Student: What is the target, and where does the nanobody sit?

Tutor: It is a cytidine deaminase from Desulforhabdus. The site lies mostly near the end of the chain shown, across a loop, a helix and a strand. All structures and binding effects here are computational predictions, with no experimental measurements.

Student: The target sequence is: MSKDQYYLRIAQAVASESKCLSRQIGAILVKDKSIISTGYNGPPRGVPHCNERYTCDAYLLESLEKVNGPREYDTTICPRRAMGFGSGEGLHFCIASHAEVNCINNAARQGIATFGSTMYLSCDILPCKSCLCEIINAGIQEVVVVEYNPYDRTSLFLIEHSGLRIRTYE

The starting nanobody is: EVKLVESGGGLVQPGGSLRLSCAASGSSSKLYLMGWYRQTPGKQRDLVADILSTGSPYYGDSVKGRFTISRDNTKNTVYLQMNSLKPEDTAVYYCYGKKYLHEEYWGQGTQVTVSS

Backbone model:
Amino acid sequence: MSKDQYYLRIAQAVASESKCLSRQIGAILVKDKSIISTGYNGPPRGVPHCNERYTCDAYLLESLEKVNGPREYDTTICPRRAMGFGSGEGLHFCIASHAEVNCINNAARQGIATFGSTMYLSCDILPCKSCLCEIINAGIQEVVVVEYNPYDRTSLFLIEHSGLRIRTYE
Amino acid sequence: EVKLVESGGGLVQPGGSLRLSCAASGSSSKLYLMGWYRQTPGKQRDLVADILSTGSPYYGDSVKGRFTISRDNTKNTVYLQMNSLKPEDTAVYYCYGKKYLHEEYWGQGTQVTVSS
């Protein structure tokens, strides 16, 4: 097993802790052959998970009633999908922080420098514009992904003009 | 090594249509960007259209509304539907693709001629 495949398995294990009802993504940071941080997508600490929002998020419930009328909702369905949104749509209803950002912030909470590290992701799409900004400014030098699949043209612009290397697992 | 092969060029009357195809071979993964440039003698290559592997197209101003780009990621193939062709669309059309940010590939070109 290559070192890359070893880190991919770890990133996937991190992803399995995500309680997101849509997609589970894991990230790890590696520096000097050591894993210095991990993160998976989910709401900020202390914020109810998406399954709990159906009982405690008045704005979401009001929005759902406007679309579907009054009803009991399947709490295993992502609220965006319950609203009828597809992939990448209705993101203003999503409260999850991304795995990339959570991984960086978990290092920050422990006082661990991210400069010069490599981020390994369990997903097959490159980070979005917001995550790329955080990755670049955190001094992360390389991102490893399952597939080189740019998020959009704006994120590609950031990649083209940064010193950030992006490659796929070997 | 990735190899791009164009097809579908030819001679057509003004107002006519052509469909270009470009297939990529020699890669196990899809190209994140595929598209078309065109060149007339003595000029630089101009972007006609390109499309991300996520399906986001982009069109040069001179072809917007007349040309449609699409792709089939399972076949690593990009298509250019050219409608309402004008004499100024006459050029050699080159397939273009990128696998990684700094890894680009070009086809050999196919001639499109719009003439009455």

What holds them together?

Tutor: Numbering runs sequentially along each chain, without an antibody scheme. In the binder's CDR1, Lys30 forms a salt bridge with target Glu147, and Tyr32 rests against target Tyr148, Pro150 and Leu156. CDR2 gathers around target Arg153, while CDR3 reaches target Tyr148, Glu160 and Thr168. Each design is compared with the incumbent, the best so far.

Student: What does Y32G+L101M do?

Tutor: It comes out far behind in the prediction. Glycine removes the binder's ring from Tyr148, Pro150 and Leu156, and methionine replaces the leucine against target Glu160. No reliable pose emerges, so blaming the lost ring is only an inference.

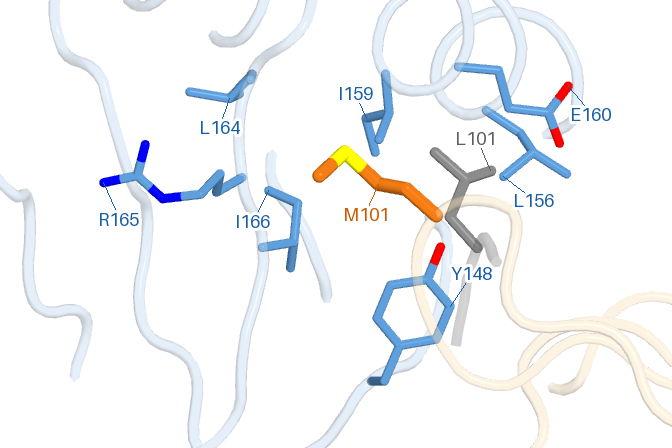
L101M near target Ile159 and Glu160, with the old side chain gray, the new one orange and target residues blue. The close-ups each come from a single predicted structure, whose polar contacts are dashed; some don't hold up in repeat predictions, and the text doesn't count them.

Student: And Y32V+L52F?

Tutor: This is a much poorer predicted binder, again with an uncertain placement. Valine may be too short to replace the CDR1 ring, or phenylalanine too bulky where binder Leu52 meets target Asp152 and Arg153.

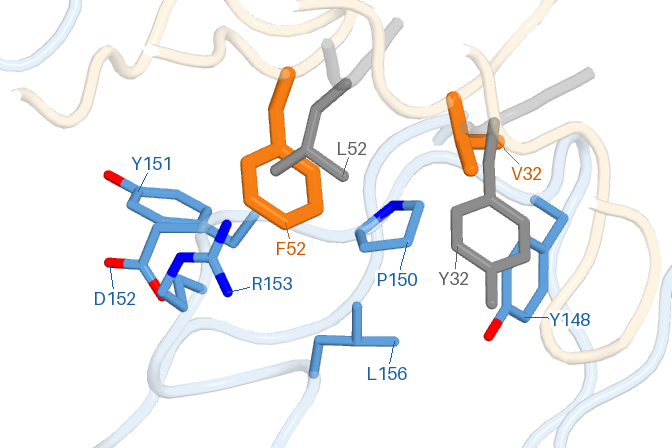
Y32V and L52F with target Tyr148, Pro150, Asp152 and Arg153.

Student: How about Y32F+D50E+Y100F+L101T?

Tutor: It scores far below the incumbent. Binder Phe32 keeps the tyrosine's contacts. Glu50 keeps the salt bridge to target Arg153, but the backbone hydrogen bonds from binder positions 50 and 56 disappear. Phe100, lacking a hydroxyl, loses the bond to target Thr168, and Thr101 lets go of Glu160. Any of these losses could matter.

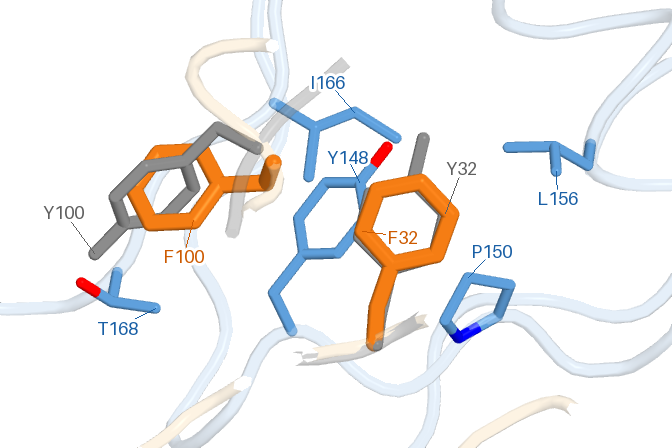
Y32F and Y100F with target Tyr148, Pro150, Leu156 and Thr168.

Student: What of I51T+L52V+S56G+Y58F, in CDR2?

Tutor: The prediction puts it far behind. Binder positions 51 and 58 still only graze target Arg153, and Gly56 retains the backbone hydrogen bond. Val52, however, loses leucine's snug fit against Asp152 and Arg153, a plausible cause that this combination cannot isolate.

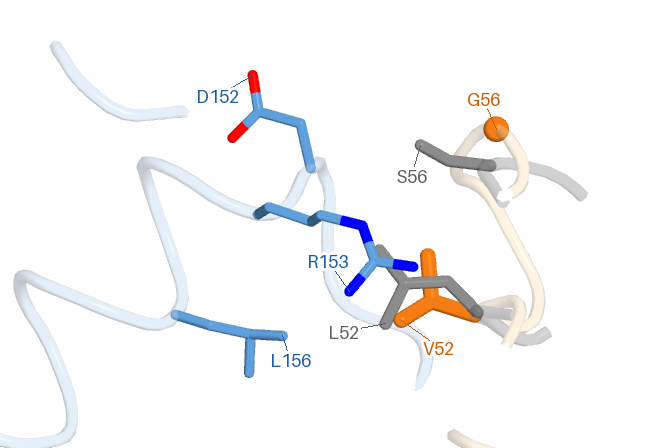
L52V and S56G beside target Asp152, Arg153 and Leu156.

Student: What happens with Y32E+S56Y?

Tutor: It scores far below, with no dependable pose. Binder position 32 brings a charge to a largely nonpolar patch, which is probably costly. The effect of tyrosine replacing Ser56, a hydrogen-bond partner of target Arg153, cannot be read separately.

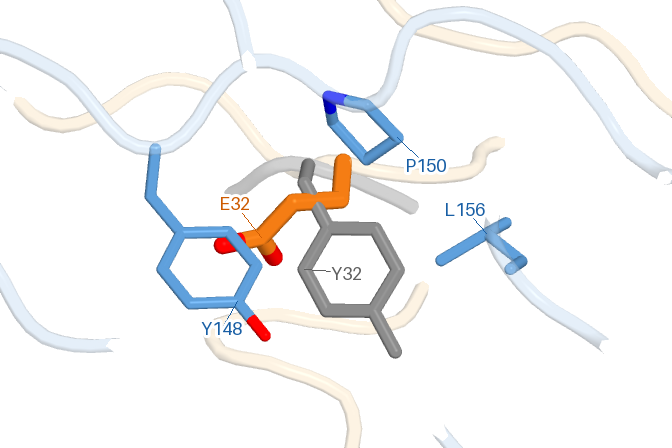
Y32E facing target Tyr148, Pro150 and Leu156.

Student: Y32H+Y100W?

Tutor: It is a far poorer predicted binder, and its placement is unresolved. Both binder tyrosines lie against target Tyr148 in the incumbent. Histidine is smaller and more polar, while tryptophan is larger and lacks the hydroxyl that bonds to Thr168; either might disturb the fit.

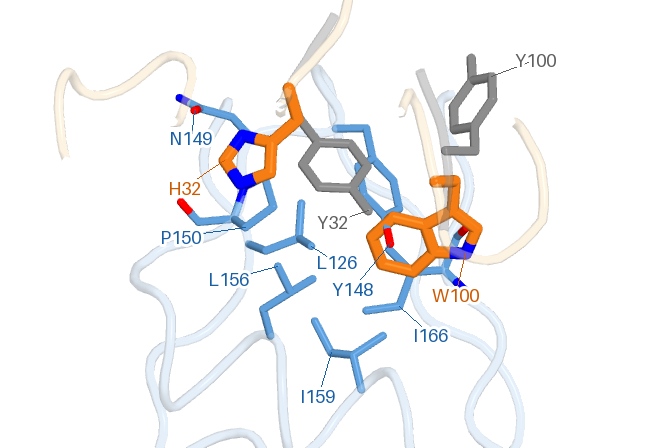
Y32H and Y100W, laid onto the earlier design's pose, near target Tyr148, Pro150 and Leu156.

Student: And D50W+Y100T?

Tutor: That comes out far behind in the prediction, without a trustworthy pose. Tryptophan cannot replace binder Asp50's salt bridge to target Arg153, and threonine removes a ring from beside Tyr148. I suspect the lost charge, though the swaps are entangled.

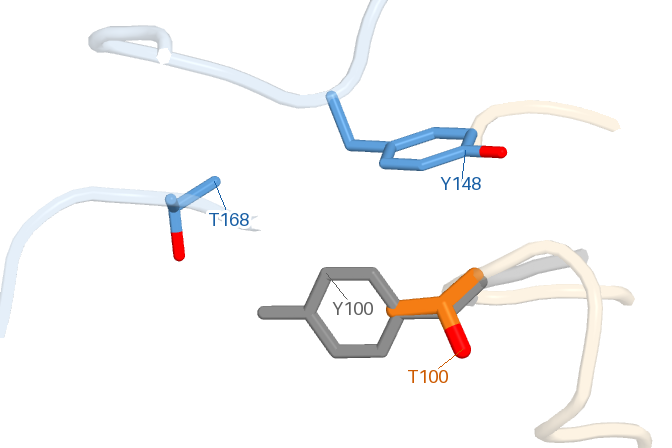
Y100T with target Tyr148 and Thr168.

Student: What about Y32F+Y58L?

Tutor: It scores above the starting design and becomes the incumbent. Binder Phe32 covers the same patch as tyrosine, so the hydroxyl seems dispensable. Leu58 settles against target Arg153, which Tyr58 only brushed. Arginine's long hydrocarbon stem can suit a nonpolar neighbour, but the swaps share the credit.

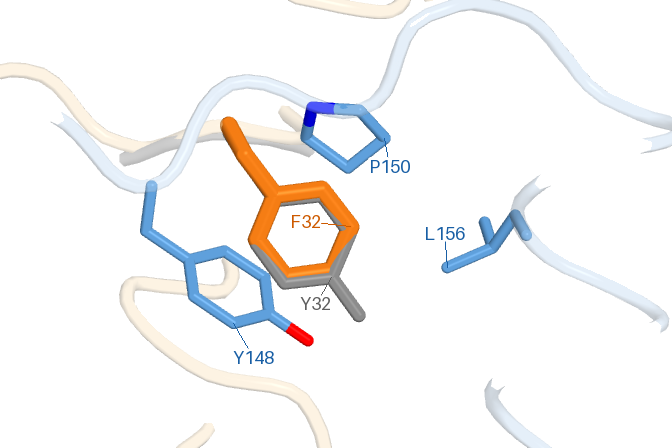
Y32F against target Tyr148, Pro150 and Leu156.

Student: From there, L33F+L52A+P57V+L58A?

Tutor: It falls far behind in the prediction, and no convincing pose remains. The alanines trim both binder leucines that flank target Arg153, plausibly removing its support. Positions 33 and 57 had only glancing contact with that arginine, though their swaps could alter the loops.

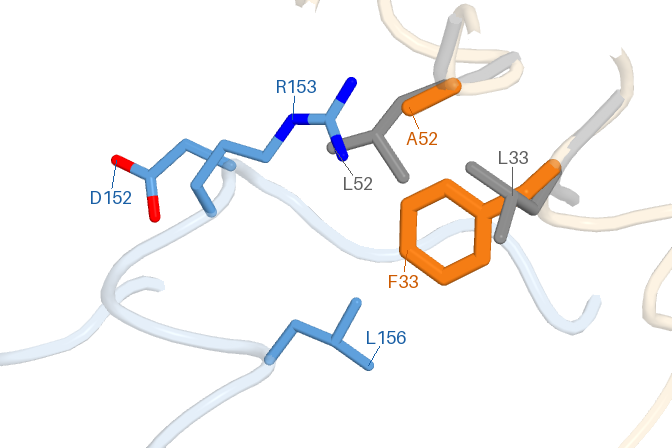
L33F and L52A, laid onto the earlier design's pose, near target Asp152, Arg153 and Leu156.

Student: How does T54E+K99Y fare?

Tutor: It scores about level, so the incumbent stays. Binder Glu54 trades threonine's hydrogen bond to the target's Tyr151 backbone for contact with Asp152, a like charge. Tyr99 hardly engages the target. Binder Tyr100 gains contact with Arg167 and the Thr168 backbone, while Leu58 loosens from Arg153, so gains and losses may cancel.

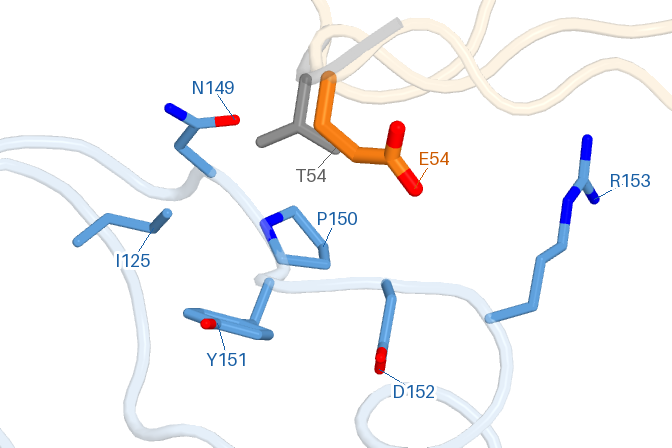
T54E near target Tyr151 and Asp152.

Student: And F32W+L52I+S53G+L58G?

Tutor: This is a poorer predicted binder. The binder's Trp32 and Ile52 keep their predecessors' partners, but Gly53 loses the hydrogen bond to target Asn149, and Gly58 gives up most contact with Arg153. Binder Ser56 engages that arginine more, apparently without compensating.

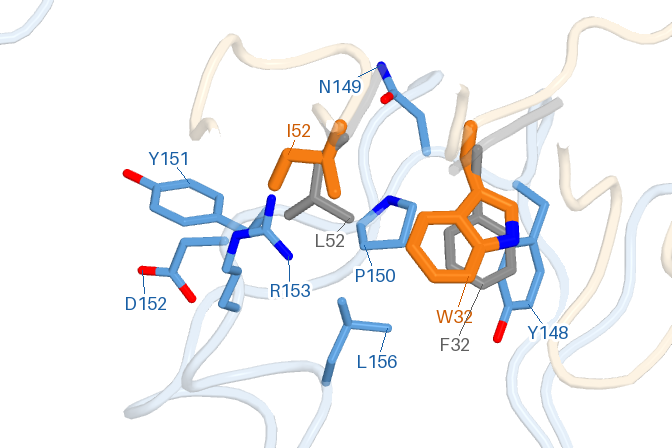
F32W and L52I with target Tyr148, Pro150, Asp152 and Arg153.

Student: What does T54R+G55D bring?

Tutor: It comes out ahead in the prediction and takes over as incumbent. Binder Arg54 keeps the hydrogen bond to the Tyr151 backbone and lays its long side chain against target Ile125, Asn149 and Tyr151. Asp55 makes no lasting contact, so arginine is the likelier contributor, although an indirect effect remains possible.

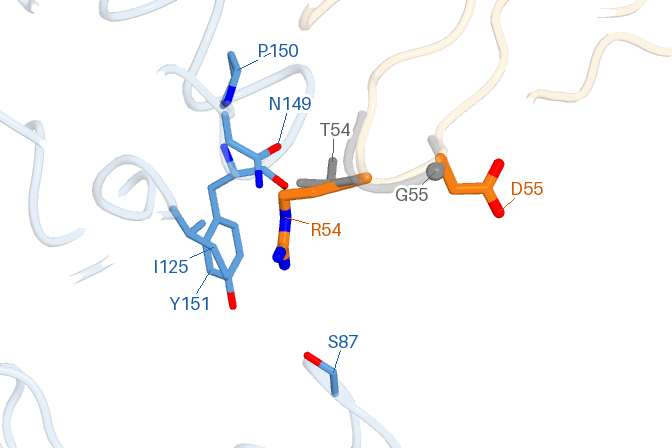
T54R and G55D near target Ile125, Asn149 and Tyr151.

Student: What about Y100D+L101Q, in CDR3?

Tutor: The prediction is essentially unchanged, and the incumbent holds. Binder Asp100 still touches target Tyr148 but loses the bond to Thr168. Gln101 keeps Ile159, exchanges Glu160 for Tyr148, and hydrogen-bonds to the backbone of Leu164 and Ile166. Its amide suits exposed backbone, perhaps offsetting the losses.

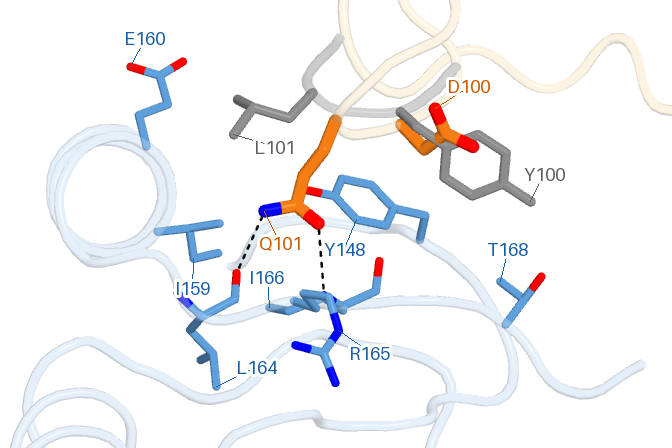
Y100D and L101Q with target Tyr148, Ile159, Leu164, Ile166 and Thr168.

Student: And S56Y+K98R+Y100D+L101Q?

Tutor: This is a better predicted binder, and all four swaps enter the incumbent. Binder Asp100 and Gln101 behave as just described. Tyr56 keeps serine's backbone hydrogen bond and adds a ring against target Asp152 and Arg153. Arg98 forms a salt bridge with Glu160, where lysine had no stable contact. Since Y100D+L101Q alone is neutral, the gain points to S56Y, K98R or both.

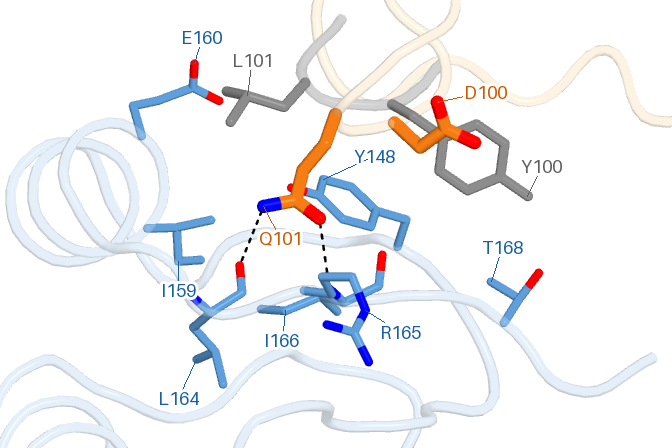
Y100D and L101Q beside target Tyr148, Ile159, Glu160, Leu164 and Ile166.

Student: How does S53G+D100E compare?

Tutor: It scores below the incumbent. Binder Glu100 reaches target Thr168 and hydrogen-bonds to it, but Gly53 loses Asn149. Neighbouring Arg54 also loses Ile125, Asn149 and its bond to the Tyr151 backbone, suggesting that serine helps position this stretch of CDR2.

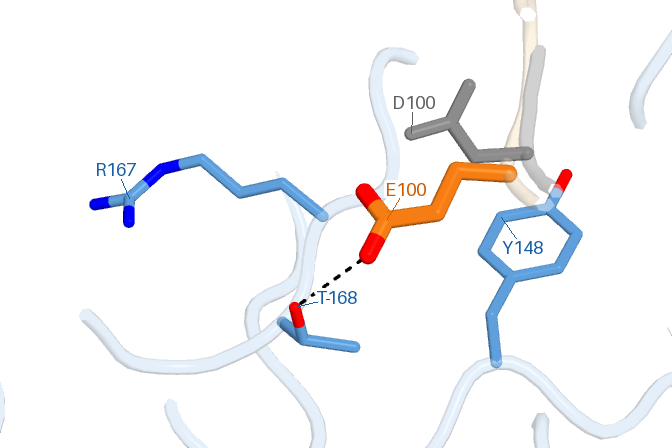
D100E with target Tyr148, Arg167 and Thr168.

Student: And R54M+D100I?

Tutor: It comes out behind in the prediction. Binder Met54 still touches target Ile125 and Asn149 but loses Tyr151, including the backbone hydrogen bond. Ile100 meets Tyr148 as aspartate does. The visible loss is at position 54, though either swap may contribute.

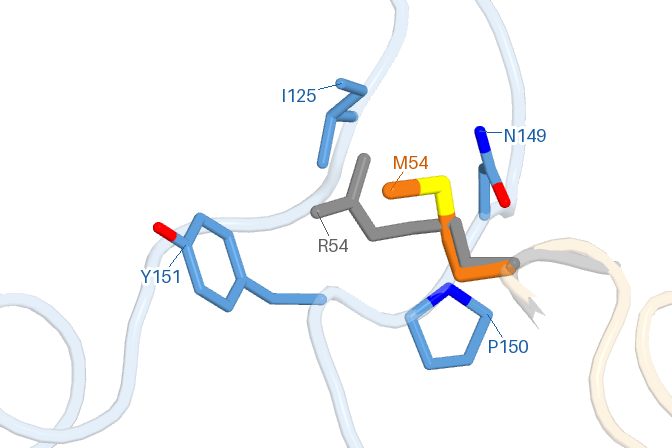
R54M near target Ile125, Asn149 and Tyr151.

Student: Which design is best overall?

Tutor: The one carrying Y32F+T54R+G55D+S56Y+Y58L+K98R+Y100D+L101Q. It scores far above the start, with a confidently modelled interface.

Its sequence is: EVKLVESGGGLVQPGGSLRLSCAASGSSSKLFLMGWYRQTPGKQRDLVADILSRDYPLYGDSVKGRFTISRDNTKNTVYLQMNSLKPEDTAVYYCYGRKDQHEEYWGQGTQVTVSS

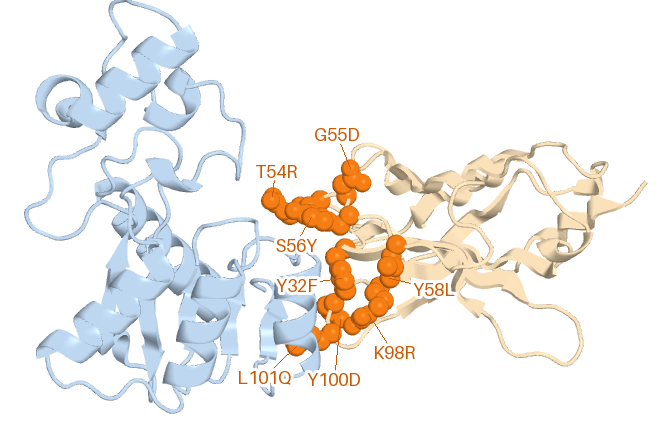
The final complex, with the target pale blue, the binder pale orange and side chains that differ from the start as orange spheres.

Student: So what does this target want from a binder?

Tutor: The predictions favor a ring such as Phe32 over the target's Tyr148, Pro150 and Leu156. Around target Arg153, they favor binder Asp50 for charge, with Leu52, Tyr56 and Leu58 for close packing. Binder Ser53 supplies a hydroxyl to Asn149, and the long Arg54 spans Ile125 and Tyr151. Positive Lys30 and Arg98 meet target Glu147 and Glu160, while Gln101 offers an amide to the target's backbone. Alongside that glutamine, position 100 need not be aromatic.

Designs with small or strongly polar residues at binder position 32, a replaced Asp50, shortened leucines at 52 or 58, or glycine at 53 fare worse in the predictions. Those are the changes to avoid, bearing in mind that each is seen only together with other swaps.